The target is a DUF6314 domain-containing protein from an Acidimicrobiaceae bacterium.

Target sequence: MGILDTLEFLLGNWRVDRRIQDHVLESDGHFQGTASISAWESLSDYDTLVRATMSEAGELRFGAYNGTATRRLELSRLERFAVVSVAFSDGRPFVDLDLRRGTWQSGHVCGNDNYQIITTVLSDDSFEERWQVTGAAKRYDAVTNFVRY

Starting minibinder: MSPYDDQDPPLIVVEKNGKQLAFFAEQIGPGLFEVRNLSEEELEELGVRLIEASSNDEAVDKARIAAEARGFKVSIMPYSVSR

Modelled complex:
């Protein structure tokens, strides 16, 4: 399978299943929900910045927590550029993403926190995201499956 | 929902003597956060209710430090949780 445009591949609605292994508390977690990745209108006819918002919502079981959970990220790229910039909802940079070769590894370091993320395209309608996170009060692995619906 | 931040705070889970508490620090005013999702007994066990901080990150860090000072192991997840 060939991905010509990483952001276009990501656009749409996804069922989300995430398994978390926390090494601080030696607890397992499970999130089930949906993610919506929706594009914004172009800003200009020249070198347009294409933007999208990823909104994830569902149910999380982790330790003593059982309830709703959300996550939001902002995606952007220039129209002629292949690499997608991923940012937190407040605009701080997080990672980049380029799925044209079917897999991508990117990382983020913030203070003592280290995030390593591997994203793998499984089909035209599915991909996997693997997180390895270390830091103060943070040590967990997560594997997420996204399936288009 | 905090009127000062359109993001929900991250989930904090702590453990001591095999017992877990799950909570978040919600901004309730300028520079002021409140520990949420705990009963009165759980708040007394945790030992912190209000946190002075200039950001969500600072509030989470202070909550961690306070919990660690009480002997809790602390795990912070990147999820925003609903109230």
């Amino acid at each position: 399978m060939g991905i010509l445009d990483t952001l276009e591949f990501l656009l749409g609605n996804w069922r989300v299943d995430r398994r978390i292994q926390d090494h601080v508390l030696e607890s397992d977690g499970h999130f089930q929900g949906t993610a919506s990745i929706s594009a914004w209108e172009s800003l200009s006819d020249y070198d347009t910045l294409v933007r999208a918002t990823m909104s994830e919502a569902g149910e999380l079981r982790f330790g003593a927590y059982n309830g709703t959970a959300t996550r939001r990220l902002e995606l952007s790229r220039l129209e002629r550029f292949a690499v997608v910039s991923v940012a937190f909802s407040d605009g701080r940079p997080f990672v980049d993403l380029d799925l044209r070769r079917g897999t991508w590894q990117s990382g983020h370091v913030c203070g003592n926190d280290n995030y390593q993320i591997i994203t793998t395209v499984l089909s035209d309608d599915s991909f996997e995201e693997r997180w390895q996170v270390t830091g103060a009060a943070k040590r967990y692995d997560a594997v997420t499956n996204f399936v288009r619906y | 929902m905090s009127p000062y931040d359109d993001q929900d705070p991250p989930l904090i889970v702590v453990e001591k003597n095999g017992k877990q508490l799950a909570f978040f620090a919600e901004q309730i005013g300028p520079g002021l956060f409140e520990v949420r999702n705990l009963s009165e007994e759980e708040l007394e066990e945790l030992g912190v209710r209000l946190i002075e901080a200039s950001s969500n990150d600072e509030a989470v860090d202070k909550a961690r430090i306070a919990a660690e000072a009480r002997g809790f192991k602390v795990s912070i997840m990147p999820y925003s949780v609903s109230r």

All structures here are predicted, and every effect on binding is a computational judgment of the modelled interface, not a measurement.

The first candidate, N37->M, ranks better than the starting design. N37 sits in a binder loop and only grazes the target's Y65, whereas methionine rests against it. A flexible, nonpolar side chain probably suits this aromatic ring better than a short amide does, and it joins the binder's L11, A22 and V81 around the same residue. This design becomes the parent, the one to which new swaps are applied.

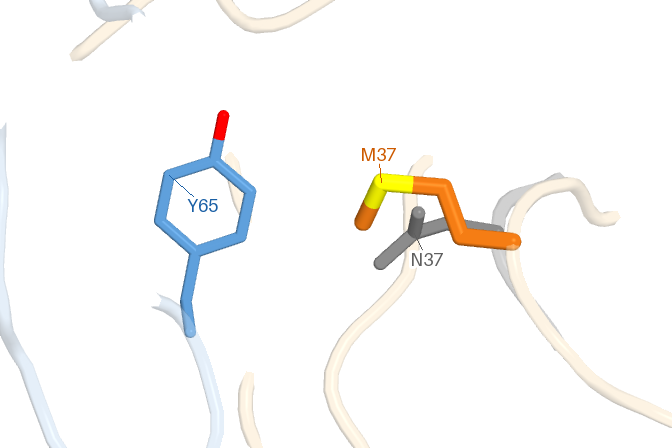
N37->M beside the target's Y65, with the old side chain in gray, the new one in orange and target residues in blue. Dashes in these pictures mark polar contacts in a single prediction; the text counts only contacts that most of the models share.

S75->H scores far below the parent. On the binder's fifth strand, S75 hydrogen bonds to the target's D22 and lies against V24 and L25. With histidine, the complex has no reliable predicted arrangement, so there are no new contacts to read. The site likely has room for a small hydroxyl but not an imidazole ring. S75 stays.

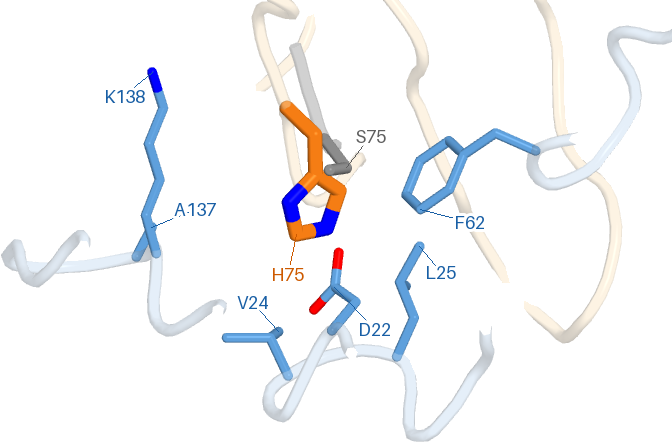
S75->H with the target's D22, V24, L25, F62, A137 and K138.

The swap A22->L is computed to be strongly unfavorable. A22, on the binder's second strand, fits against the target's A64 and Y65, and the leucine version cannot be placed on the target with confidence. Both side chains are nonpolar, so size is the likely problem: a methyl group lets the surfaces approach more closely than leucine would. The parent is unchanged.

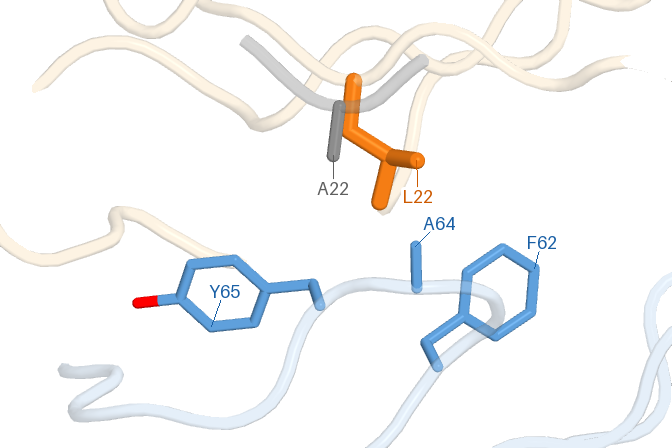
A22->L near the target's F62, A64 and Y65.

Y4->D/Q20->F/S80->D ranks far worse than the parent. In the binder's N-terminal loop, Y4 touches the target's D90, while aspartate finds no lasting partner. On the second strand, phenylalanine lies against the target's S27, G63 and A64 but cannot make the hydrogen bonds that Q20 gives to S27 and the A64 backbone. Binder loop position 80 keeps its backbone bond to the target's T70. Contacts with the target's A64, V24 and A137 also drop away at other binder positions. Losing the glutamine's bonds is a plausible cost, though no single swap can be blamed, and the set is discarded.

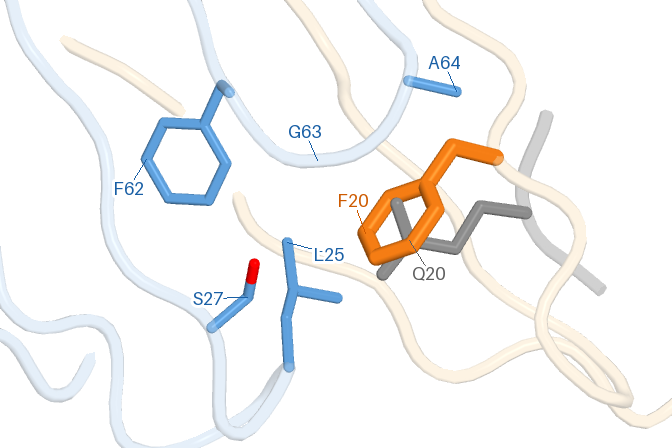
Q20->F among the target's L25, S27, F62, G63 and A64.

With I76->E, the design scores well below the parent. I76, on the binder's fifth strand, makes a backbone-to-backbone hydrogen bond with the target's A137 and sits against A137 and K138. Glutamate gains a salt bridge to K138 but gives up both the bond and the packing with A137, which also loses touch with the binder's R64. An added charge pair apparently does not make up for a poorly seated strand. I76 is kept.

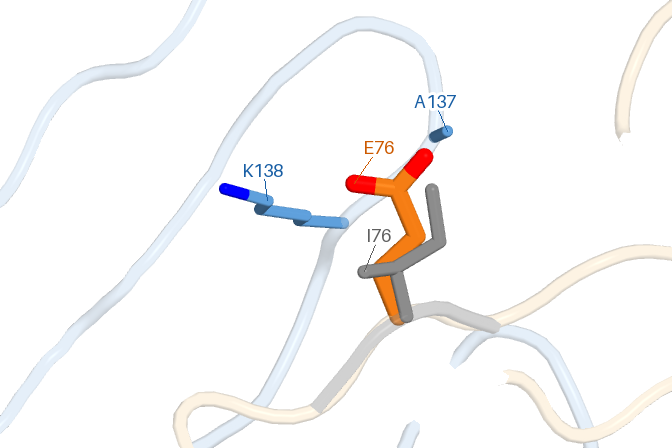
I76->E next to the target's A137 and K138.

The combination V13->F/Q20->V/I76->Y is computed to be highly unfavorable. V13, on the binder's first strand, meets the target's L25 and F62; phenylalanine leaves L25 and reaches L60, F62 and Y65. Valine at binder position 20 touches the target's F62 and G63 but lacks the glutamine's hydrogen bonds. Tyrosine at 76 keeps the target's K138 yet, like glutamate, loses the backbone bond to A137. The new nonpolar contacts may not repay the lost hydrogen bonds, although the swaps cannot be judged separately. None is adopted.

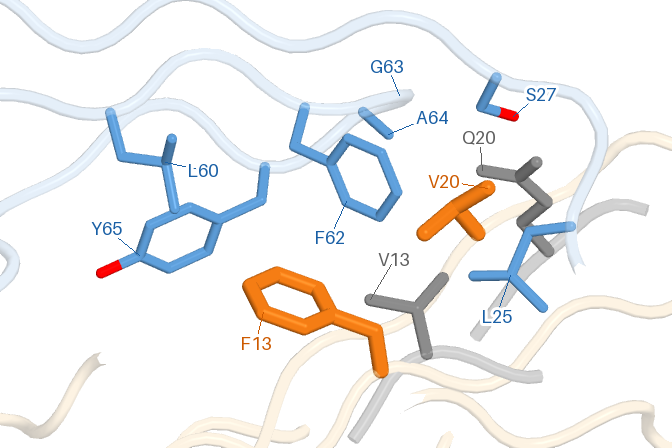
Q20->V and V13->F with the target's L25, S27, L60, F62, G63, A64 and Y65.

E15->V/V74->I also ranks far below the parent. On the binder's first strand, valine makes fuller contact with the target's L25 than E15 does, and on the fifth, isoleucine touches the target's A137 just as V74 does. Elsewhere the binder's Q20, I76 and M77 lose their contacts with the target's S27, K138 and D22, respectively, while L11 and M77 gain nonpolar ones. These small rearrangements do not clearly explain so large a drop. The parent stands.

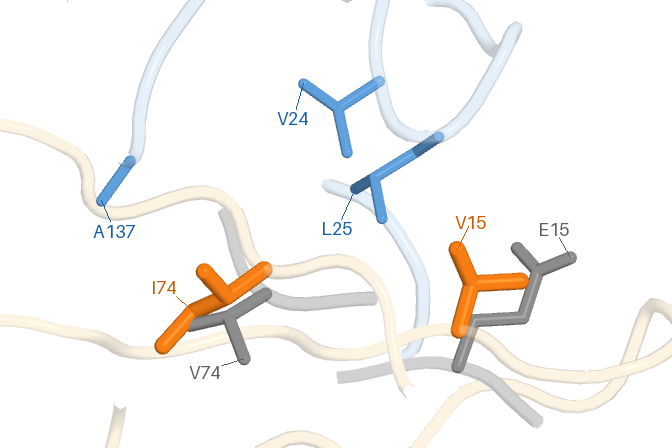
V74->I and E15->V near the target's V24, L25 and A137.

The candidate Y4->F/M77->V scores much lower than the parent. Phenylalanine at binder position 4 loses the tyrosine's contact with the target's D90 and gains no stable replacement. M77, on the binder's fifth strand, spans the target's D22, F62 and Y140, but valine reaches only F62. A short, branched side chain probably leaves this space underfilled, though the loop swap may contribute too. Both are dropped.

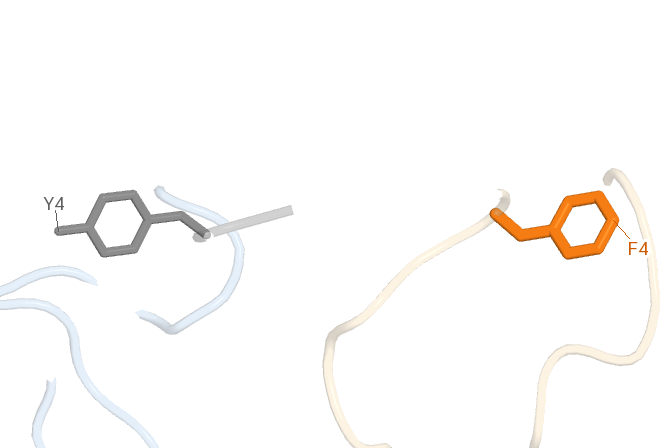
Y4->F, with the old binder laid onto the new pose and no target residue close enough to draw.

E15->Y/M77->V is computed to be very unfavorable, and the model settles on no trustworthy binding mode. In the parent, E15 only brushes the target's L25, so what tyrosine would do there is unknown. Both candidates with V77 fall sharply, which fits a need for methionine's reach, but each carries another swap. E15 and M77 remain.

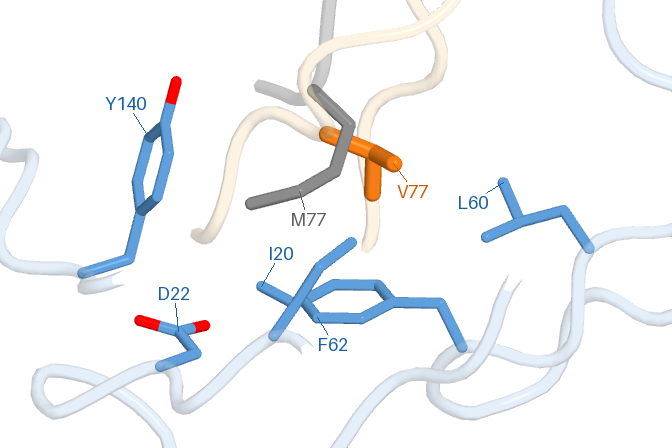
M77->V amid the target's I20, D22, L60, F62 and Y140.

Y4->W/P78->D ranks better than the parent. Tryptophan trades the tyrosine's contact with the target's D90 for R71 and L73, which offer nonpolar surface to a broad ring. P78, in the loop after the binder's fifth strand, simply leans on the target's Y140. Aspartate hydrogen bonds to the target's Y115 and Y140, forms a salt bridge with K138, and bonds to R71 through its backbone. Tyrosine hydroxyls and a lysine are natural partners for a carboxylate, which may outweigh the loss of the binder's Q20 bond to S27 and its M77 contacts with D22 and Y140. Both swaps enter the new parent, with the credit undivided.

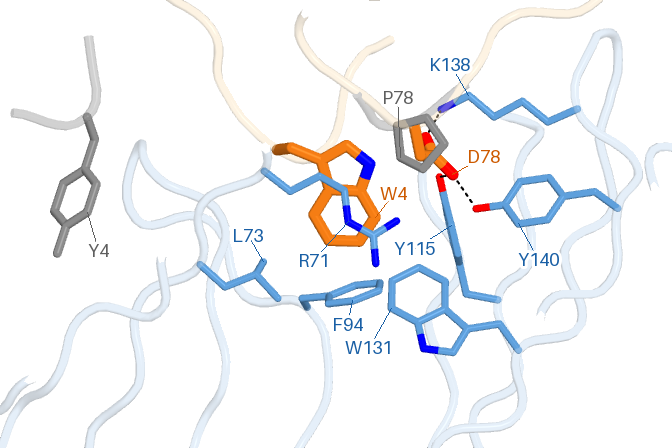
P78->D and Y4->W with the target's R71, L73, F94, Y115, W131, K138 and Y140.

S55->T scores about level with the parent. Neither serine nor threonine at this binder loop position holds a contact with the target, so an extra methyl group would be expected to matter little. The binder's R64 slips off the target's A137 without evident cost. The swap is not carried forward.

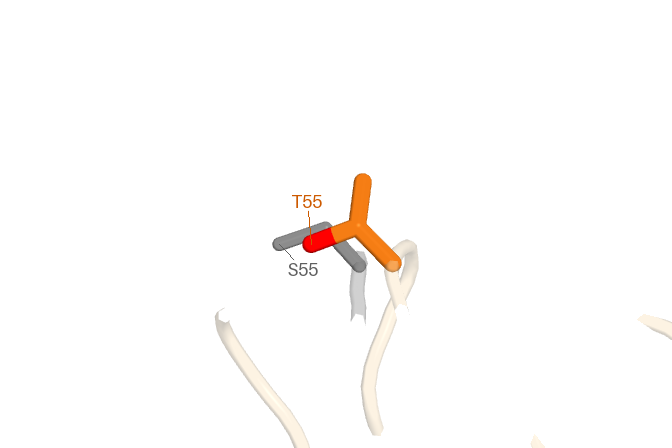
S55->T, with no target residue near enough to be drawn.

The set L11->Y/A22->L/V81->Q ranks much worse, and the binder shifts on the target. All of these binder positions touch the target's Y65 in the parent. Tyrosine on the first strand adds a hydrogen bond to it, but L22 loses the target's A64, and Q81, in the C-terminal loop, leaves Y65 and only skims T68, A69 and T70. The binder's Q20 also parts from the target's G63 and A64. Since A22->L is strongly unfavorable alone, crowding there is a likely contributor. The parent is retained.

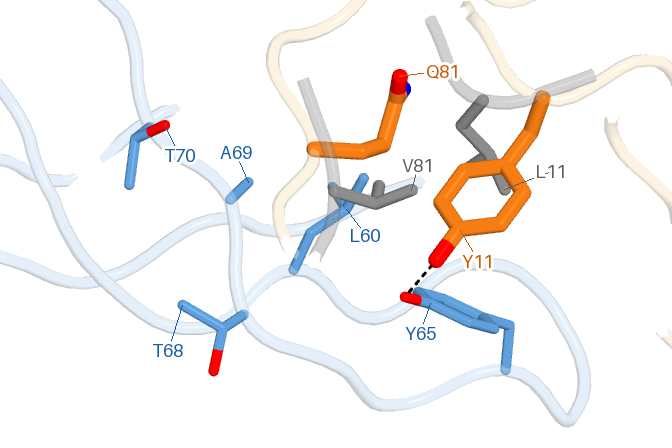
V81->Q and L11->Y around the target's L60, Y65, T68, A69 and T70.

W4->Q/S82->T is computed to be roughly neutral. Glutamine gives up the tryptophan's packing against the target's R71 and L73, making only glancing contact with T70, R71 and S89. Near the binder's C-terminus, threonine grazes the target's Y65 and T68 as serine does. That the ring can go at little cost suggests D78 supplies more of the earlier gain, though D78 is never tested alone. W4 and S82 stay.

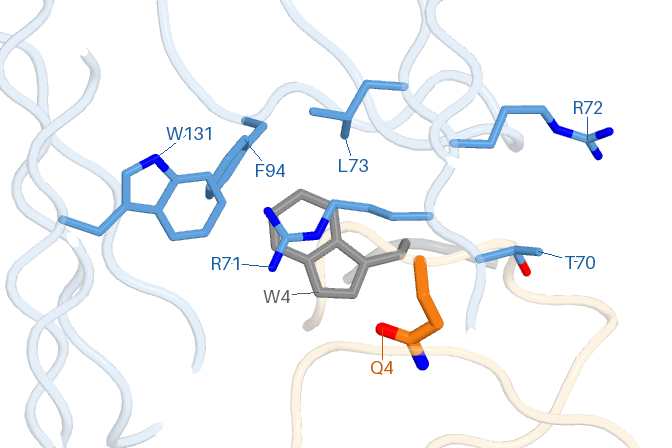
W4->Q with the target's T70, R71, R72, L73, F94 and W131.

D8->G/I76->V/S80->D scores above the parent. Binder loop position 8 has no consistent target contact with either residue. Unlike glutamate and tyrosine, valine at 76 preserves the backbone bond to the target's A137 and the packing against A137 and K138, probably because it shares isoleucine's compact, strand-favoring shape. D80 keeps the backbone bond to the target's T70. The binder's L11 and S75 now reach the target's F62 and M77 regains Y140, while the binder's D78 and Y79 shed some contacts. Closer seating around F62 may explain the gain. All three swaps pass into the parent.

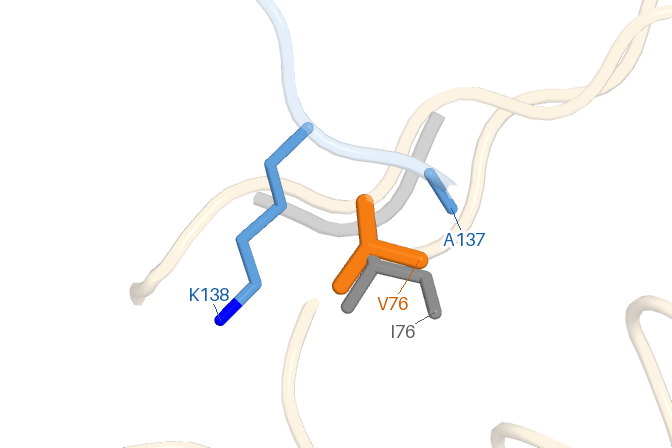
I76->V against the target's A137 and K138.

The pair M1->K/D80->G ranks worse than this parent. At the binder's N-terminus, M1 rests on the target's R92 and C110, whereas lysine finds no stable contact, perhaps because its charge is repelled by the arginine. Glycine at 80 still bonds to the target's T70 through its backbone, but the binder's L11 and S75 come away from F62. Either swap could be responsible, and neither is kept.

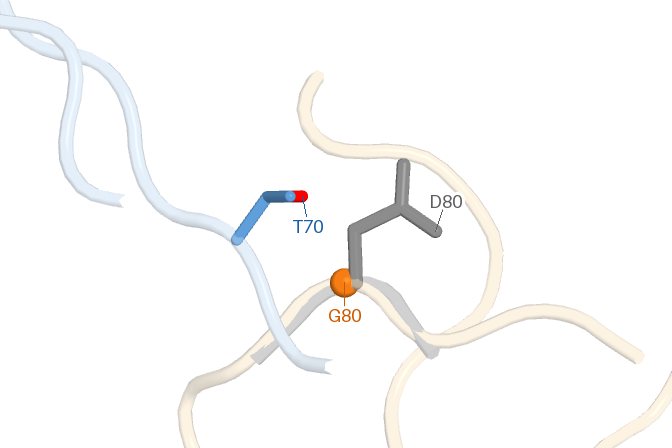
D80->G beside the target's T70.

D80->S, which restores the starting residue, is computed to be unfavorable. The backbone bond to the target's T70 persists, and the binder's P3, Q7 and D78 gain contacts with target arginines. However, the binder's L11 and S75 again lose the target's F62, and R64 loses A137. This single swap shows that aspartate is preferred over serine in this parent, although its direct contacts do not say why. It may help position the loop or complement the target's nearby R71 and R72. D80 stays.

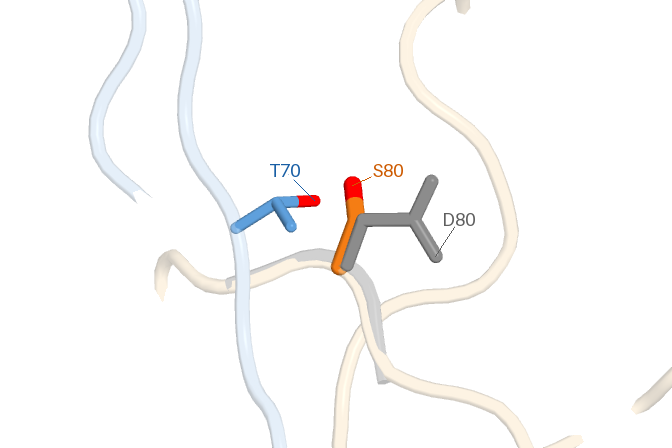
D80->S beside the target's T70.

The best design overall carries Y4->W/D8->G/N37->M/I76->V/P78->D/S80->D. It ranks far better than the start, and its interface is predicted with confidence.

Final minibinder: MSPWDDQGPPLIVVEKNGKQLAFFAEQIGPGLFEVRMLSEEELEELGVRLIEASSNDEAVDKARIAAEARGFKVSVMDYDVSR

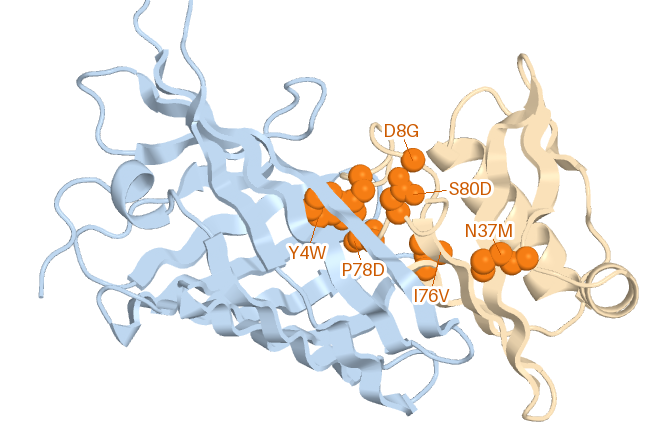
The whole final complex, with the target in pale blue, the binder in pale orange and side chains that differ from the start as orange spheres.

The predictions favor a binder whose fifth strand and following loop lie closely along this target. Position 75 suits a small hydroxyl that bonds to the target's D22, and 76 a branched, nonpolar residue that preserves the backbone bond to A137. Position 77 appears to need methionine's reach toward the target's I20, F62 and Y140, and 78 suits an aspartate facing Y115, K138 and Y140. The binder's Y79, never varied, bonds to the target's R18 and lies against F31, L60, A69 and R71. At 80, the backbone pairs with the target's T70 and aspartate is favored.

Around the target's L25, F62 and Y65, the predictions favor nonpolar side chains from the binder's L11, V13, M37 and V81, along with a small alanine at 22 and a glutamine at 20 that bonds to the target's A64 backbone. Binder positions 4, 55 and 82 look more tolerant. The changes to avoid are added bulk at 22 or 75 and, less certainly, a shorter side chain at 77 or a nonpolar one at 20. Swaps that cost position 76 its backbone bond are also disfavored, even when they offer a salt bridge in return.